Biochemist: The target is endoribonuclease YoeB from Oribacterium sinus: MYELKFTKQASKDYKKALQSNLKDIFEKILDELEQNPYQPPTEKLLGYPIPTFSKRVNIKHRIVYNVDNENNVVKILSMWSHYETI

The starting binder is a nanobody, numbered sequentially rather than by an antibody scheme: QVQLVESGGGLVQAGGSLRLSCGASGTTFAFDLMGWYRQASGKQRELVASISIDGTTEYADSVKGRFTISRDNAKNTVYLQMNSLKPEDTAVYYCKAQRLEGLILKKYWGQGTQVTVSS

In silico complex, binder last:
């Protein structure tokens, strides 16, 4: 089991996700990350000092996270795109 | 120490109604998300309904139109009004609550309450 930690930005994204019609999809992905952050599908992002990944929520949103295996922590970096109002 | 306690379960005939309640103790702060899950004997636990702090709800397809989730943020309590009950609704019903505490997501589960719907 991994503990989920959030950046300040990701905590704002989480609150927004809970108010959306995508709430259940976000919650399912967060549960998957707690169990196994390496579970496919996920995209490894290159160029980071620690293992960093992206899981797609839909065509617009993704969850970006890194994994600290020493402490069994998944740190959520962001989970809501900065979509401007049309 | 946060504790969730369910109540309102029991035995009811098909077509009947029950109202489940789940109260939280050991905290004064509201939860970001509260919900009800159920687990029938020999099956996986499944989401029944959830409600966010702003009142946004979600329901499993199997209960839409029959069940209503609501919450009282001041009392840290979530409710499930279950109408038109069917034998396939028979399960142990679990309360779940979660929130960010600091920047860590904390999740809490109740011990469950049995709901039995007889034909």

Where do they meet?

Structural biologist: The binder's CDR1 and CDR2 face a largely helical surface that includes target Tyr14, Leu18, Gln19, Lys23 and Asp24. CDR3 pairs with the target strand from Glu3 to Phe6 and reaches the acidic Glu27, Asp31 and Glu34. All structures and binding effects here are computed, not measured.

Biochemist: After p.Thr56Leu in CDR2, does the nanobody bind more or less avidly?

Structural biologist: Apparently neither; predicted binding looks unchanged, so the starting design stays. Leucine keeps threonine's contact with target Gln19 and adds Ser20, but binder Ser52 lets go of target Leu18. Gains and losses may cancel.

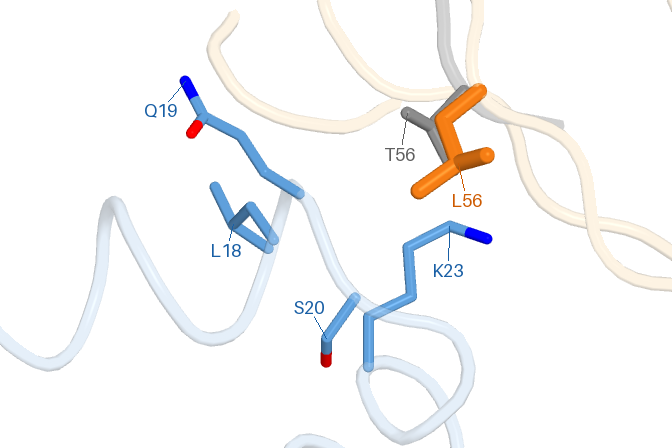
p.Thr56Leu near target Gln19 and Ser20, with the old side chain gray, the new one orange and target residues blue. Here and below, any dashes link polar atoms that lie close in one sampled model; only those that persist from model to model count as bonds in the text.

Biochemist: Does p.Glu58Tyr + p.Leu103Trp, in CDR2 and CDR3, improve binding?

Structural biologist: No, predicted binding worsens. Tyrosine still touches target Asp24, without glutamate's like charge. Tryptophan keeps the backbone hydrogen bond to target Phe6, but its packing shifts to Thr7, Lys8 and Ser11. Leaving Phe6 may be costly, though either substitution could be responsible.

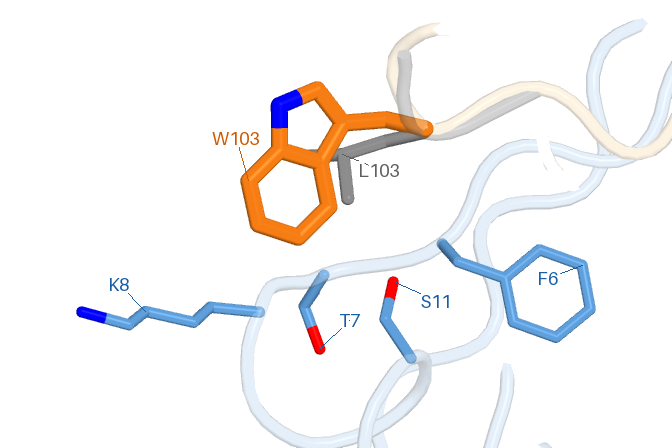
p.Leu103Trp near target Phe6, Thr7, Lys8 and Ser11.

Biochemist: Is complex formation favoured or disfavoured by p.Leu100His in CDR3?

Structural biologist: Strongly disfavoured, the prediction says. Leucine nestles against target Phe6, Ser11 and Tyr14, a largely aromatic patch that probably suits polar histidine poorly. The candidate cannot be placed reliably, so its contacts are unknown.

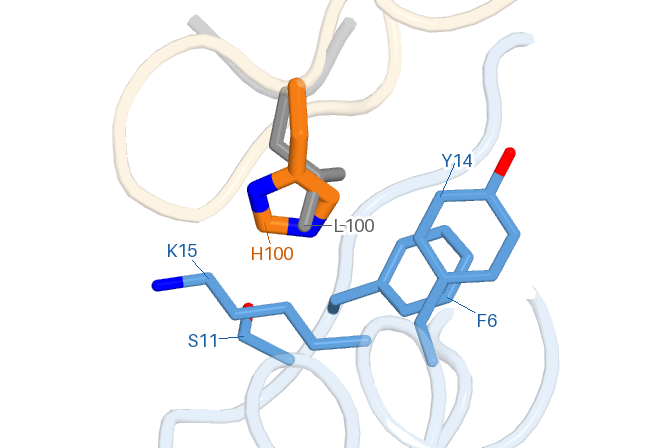
p.Leu100His near target Phe6, Ser11 and Tyr14.

Biochemist: If the CDR2 variant p.Ile51Asp were built, would it beat the best design so far?

Structural biologist: Probably not; it is predicted to fall short. Isoleucine has no lasting target contact, and aspartate only grazes target Lys23. Meanwhile binder Asp32 loses its salt bridge to target Lys15, suggesting an indirect cost through shifted loops.

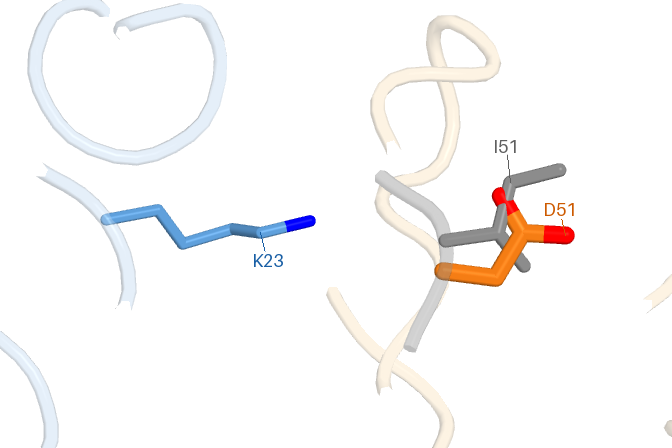
p.Ile51Asp near target Lys23.

Biochemist: Rate p.Leu33Tyr + p.Thr56Val, in CDR1 and CDR2, as positive, negative or null for affinity.

Structural biologist: Positive, by prediction, and both carry forward in the best design so far. Tyrosine keeps leucine's contacts with target Leu18 and Glu27, adds Lys23, and hydrogen-bonds to Asp24, which leucine's side chain cannot do. Valine retains target Gln19 and also meets Lys23. The credit cannot be divided between them.

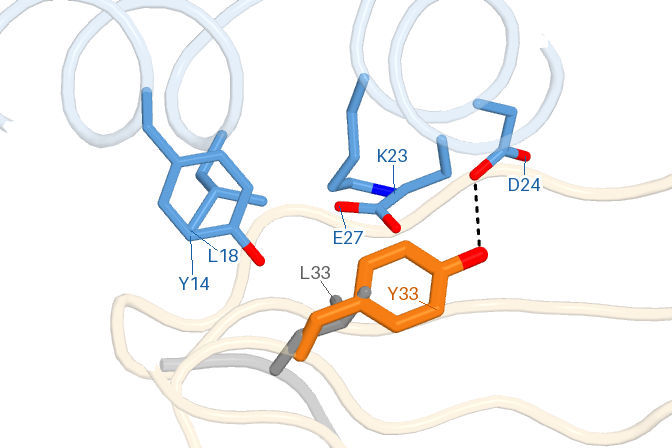
p.Leu33Tyr near target Leu18, Lys23, Asp24 and Glu27.

Biochemist: With p.Ser52Gly in CDR2, is binding more or less avid?

Structural biologist: Less avid, it seems from the model. Serine rests against target Leu18 and Lys23, whereas glycine merely brushes Lys23, and binder Asp54 loses its hydrogen bond to target Gln19. Glycine may leave a gap or loosen the loop.

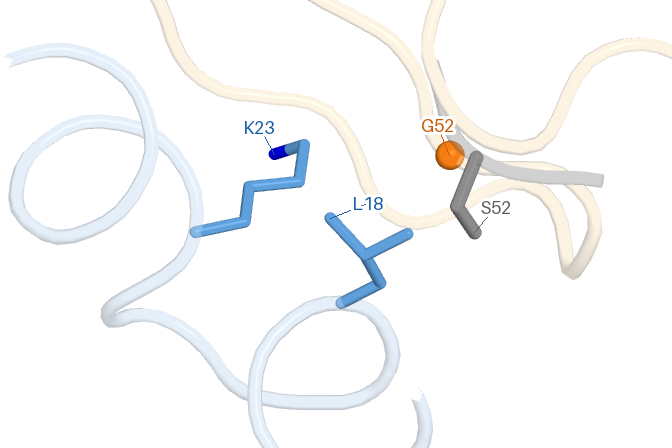
p.Ser52Gly near target Leu18 and Lys23.

Biochemist: Does p.Asp54Gly + p.Val56Leu in CDR2 improve binding?

Structural biologist: No, it is predicted to be roughly neutral, and neither is kept. Glycine gives up the hydrogen bond to target Gln19. Leucine lies against target Gln19 and Ser20, and its backbone hydrogen-bonds to Lys23, perhaps compensating.

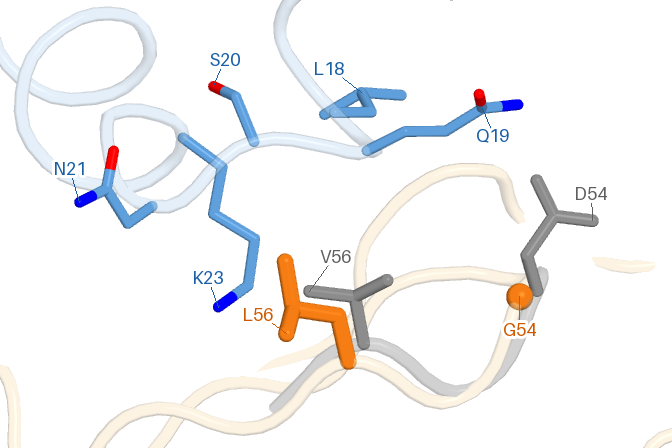
p.Asp54Gly + p.Val56Leu near target Gln19, Ser20 and Lys23.

Biochemist: Does p.Tyr33Ile + p.Thr57Ile favour or disfavour the complex?

Structural biologist: It heavily disfavours the modelled complex. Binder Ile33 still touches target Leu18, Lys23 and Glu27, but hydrogen bonds to Asp24 vanish from both this position and binder Ser50. In CDR2, position 57 loses a glancing contact with target Lys23. I suspect the missing hydrogen bonds, though the substitutions come together.

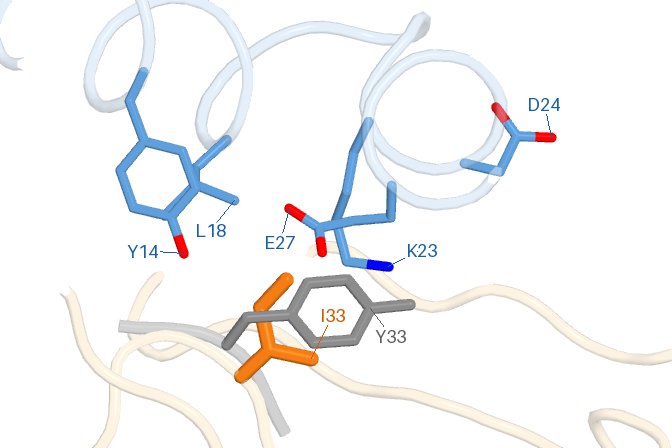
p.Tyr33Ile near target Leu18, Lys23, Asp24 and Glu27.

Biochemist: Would p.Ser50Ile + p.Ser52Met in CDR2, if built, beat the best design so far?

Structural biologist: Probably not; it is expected to fall far short. Binder Ser50 hydrogen-bonds to target Lys23 and Asp24, while binder Ser52 fits against target Leu18 and Lys23. Larger hydrophobic groups may crowd this spot, but no dependable arrangement emerges to show it.

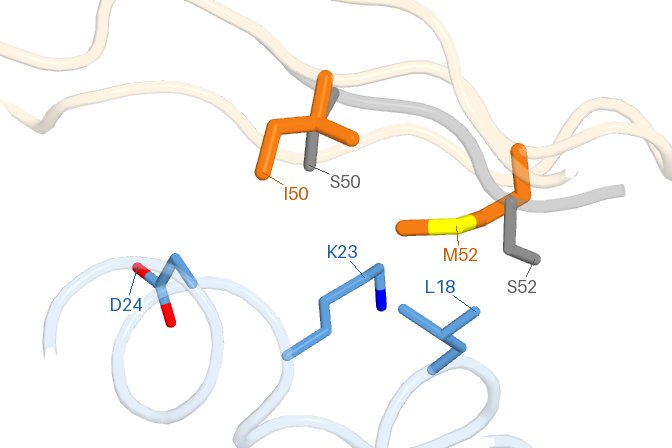
p.Ser50Ile + p.Ser52Met near target Leu18, Lys23 and Asp24.

Biochemist: Is p.Tyr33Asp + p.Ser50Lys positive, negative or null for affinity?

Structural biologist: Strongly negative in the prediction, with no trustworthy placement. Both original residues hydrogen-bond to target Asp24. Aspartate would bring negative charge near target Asp24 and Glu27, and lysine positive charge near target Lys23, so repulsion is plausible.

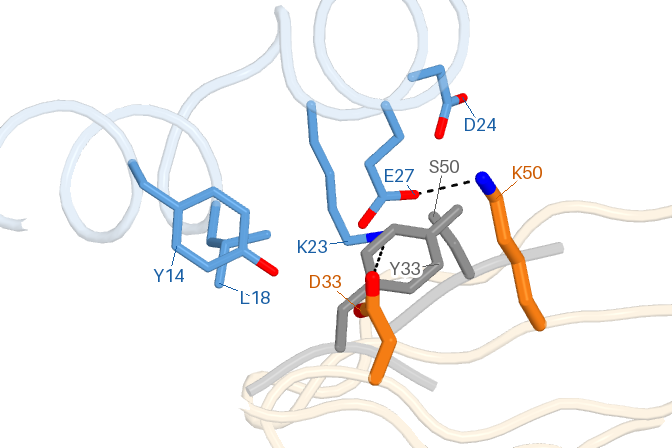
p.Tyr33Asp + p.Ser50Lys near target Lys23, Asp24 and Glu27.

Biochemist: After p.Asp32Ile in CDR1, does the nanobody bind more or less avidly?

Structural biologist: Far less avidly, according to the model. Both side chains lie against target Tyr14 and Leu18, so the contacts do not explain the drop.

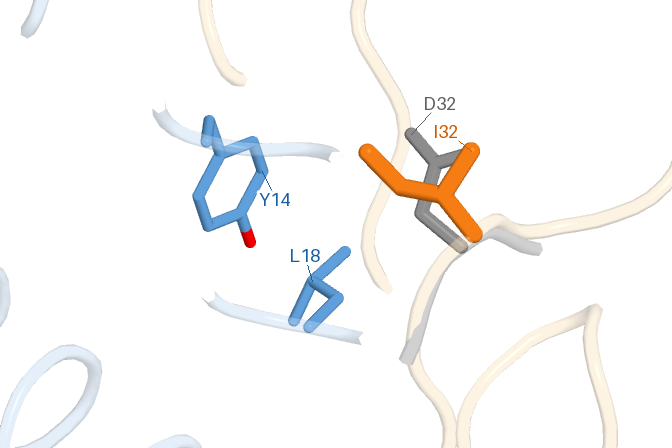
p.Asp32Ile near target Tyr14 and Leu18.

Biochemist: Does p.Ser52Leu improve binding?

Structural biologist: No, predicted binding is much worse. Leucine touches target Leu18 and Lys23 as serine does, but binder Asp54 and Val56 lose target Gln19, and binder Asp32 loses target Tyr14. The extra bulk probably displaces its neighbours.

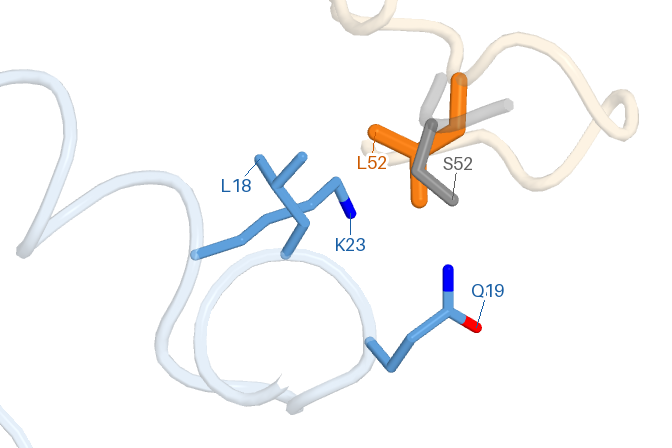
p.Ser52Leu near target Leu18, Gln19 and Lys23.

Biochemist: Is complex formation favoured or disfavoured by p.Tyr33Trp?

Structural biologist: Neither, as modelled, so tyrosine stays. Tryptophan reproduces the packing against target Leu18, Lys23 and Glu27 and the hydrogen bond to Asp24. An aromatic ring with a hydrogen-bond donor seems to be what counts.

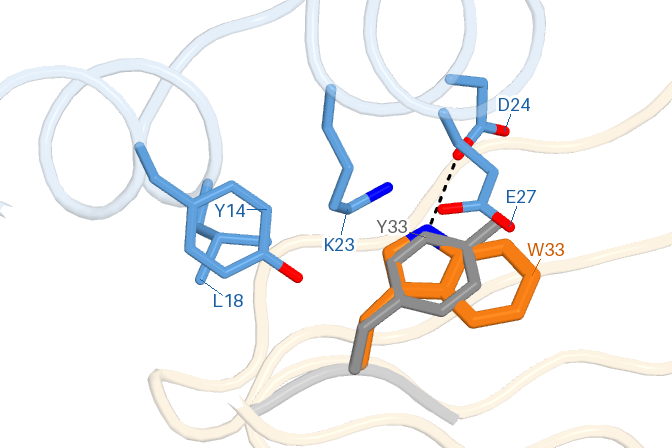
p.Tyr33Trp near target Leu18, Lys23, Asp24 and Glu27.

Biochemist: Assuming p.Tyr33Val + p.Lys107Thr were built, would it beat the best design so far?

Structural biologist: Probably not; computed binding is weaker. Of tyrosine's target partners, valine keeps only Leu18. In CDR3, threonine trades lysine's salt bridges to target Asp31 and Glu34 for a hydrogen bond to Glu34. Either loss could matter.

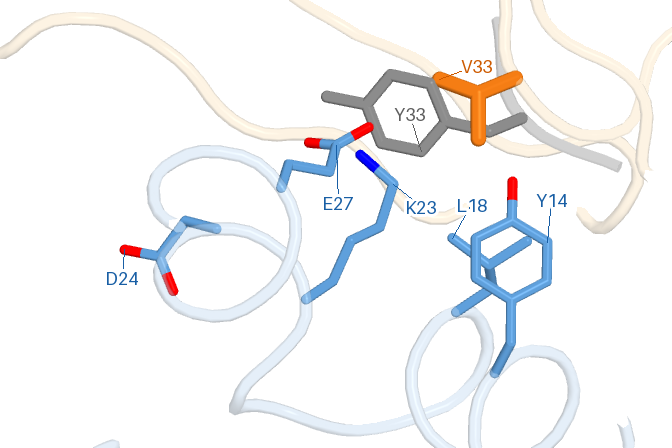
p.Tyr33Val near target Leu18, Lys23, Asp24 and Glu27.

Biochemist: Rate p.Ile104Lys in CDR3 as positive, negative or null.

Structural biologist: Negative for predicted affinity. Lysine keeps isoleucine's contacts with target Glu3 and Lys5 and adds a salt bridge to Glu3. However, binder Leu105 loses its backbone hydrogen bond and packing with target Leu4. Strand pairing may be worth more than the new charge pair.

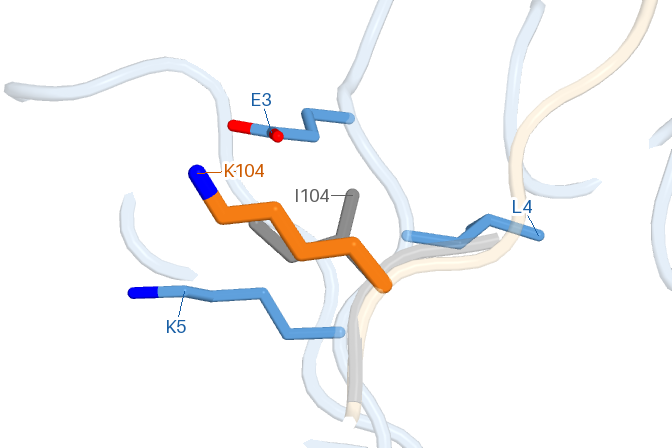
p.Ile104Lys near target Glu3, Leu4 and Lys5.

Biochemist: After p.Asp54Tyr, is binding more or less avid?

Structural biologist: More avid, the model suggests, and this becomes the best design so far. Aspartate hydrogen-bonds to target Gln19, whereas tyrosine lies against both Leu18 and Gln19, plausibly covering more nonpolar surface. Binder Ser52 also regains a hydrogen bond to the backbone of target Leu18.

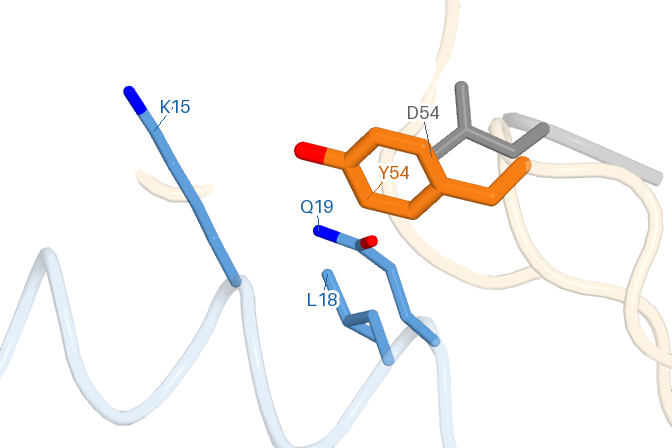
p.Asp54Tyr near target Lys15, Leu18 and Gln19.

Biochemist: Does p.Ser50Ala improve binding?

Structural biologist: No, it makes predicted binding far worse. Without the hydroxyl, the hydrogen bonds to target Lys23 and Asp24 disappear, and binder Glu58 loses its bonds to their backbones. Serine appears to anchor a polar network.

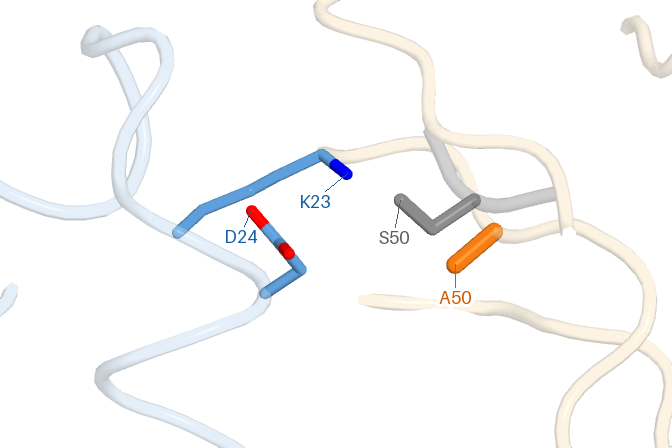
p.Ser50Ala near target Lys23 and Asp24.

Biochemist: Is complex formation favoured or disfavoured by p.Gln98Arg in CDR3?

Structural biologist: Favoured in the prediction, so it is kept. Glutamine hydrogen-bonds to target Tyr14 and Glu27; arginine instead forms salt bridges with Glu27, Asp31 and Glu34. Its reach and positive charge likely suit that acidic helix face, even though binder Lys107 gives up a bridge to target Glu27.

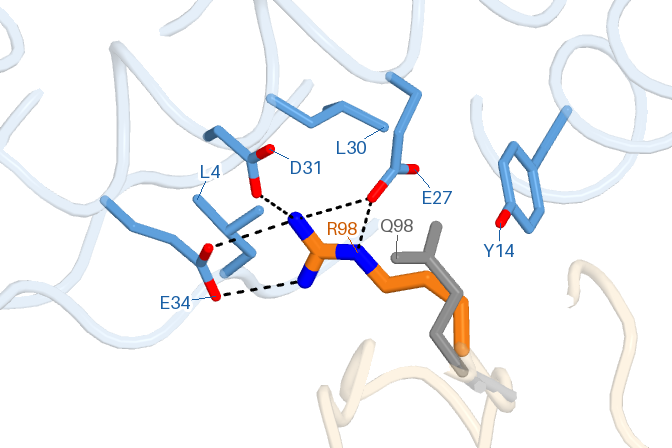
p.Gln98Arg near target Tyr14, Glu27, Asp31 and Glu34.

Biochemist: Which candidate is best overall?

Structural biologist: The one carrying p.Leu33Tyr + p.Asp54Tyr + p.Thr56Val + p.Gln98Arg, which has a confidently modelled interface and is predicted to bind far better than the start: QVQLVESGGGLVQAGGSLRLSCGASGTTFAFDYMGWYRQASGKQRELVASISIYGVTEYADSVKGRFTISRDNAKNTVYLQMNSLKPEDTAVYYCKARRLEGLILKKYWGQGTQVTVSS

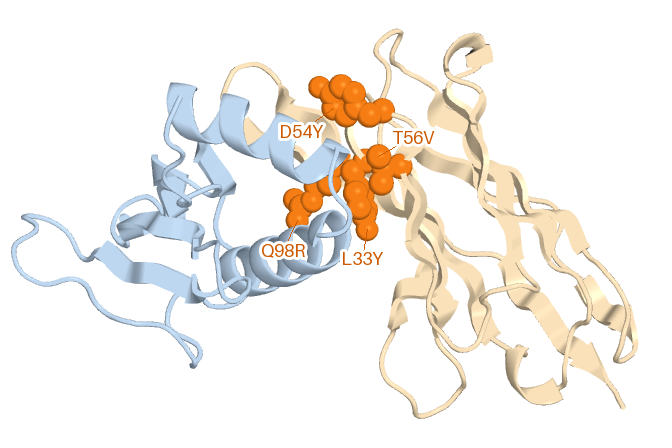
The whole final complex, with the target pale blue, the binder pale orange and side chains that differ from the start as orange spheres.

Biochemist: What does this target want from a binder?

Structural biologist: Around target Leu18, Gln19, Lys23 and Asp24, the predictions favour a hydrogen-bonding aromatic at binder position 33, tyrosine at 54, and small, polar serines at 50 and 52. Binder position 56 is more tolerant, while 32 prefers aspartate to isoleucine for unclear reasons.

In CDR3, they favour positive Arg98 and Lys107 facing the target's acidic helix, hydrophobic Leu100 against target Phe6 and Tyr14, and the binder's aliphatic Leu103, Ile104 and Leu105 along the target strand.

They argue against shrinking or enlarging those serines, putting aspartate at binder position 51 or histidine at 100, and gaining a salt bridge at the expense of backbone pairing.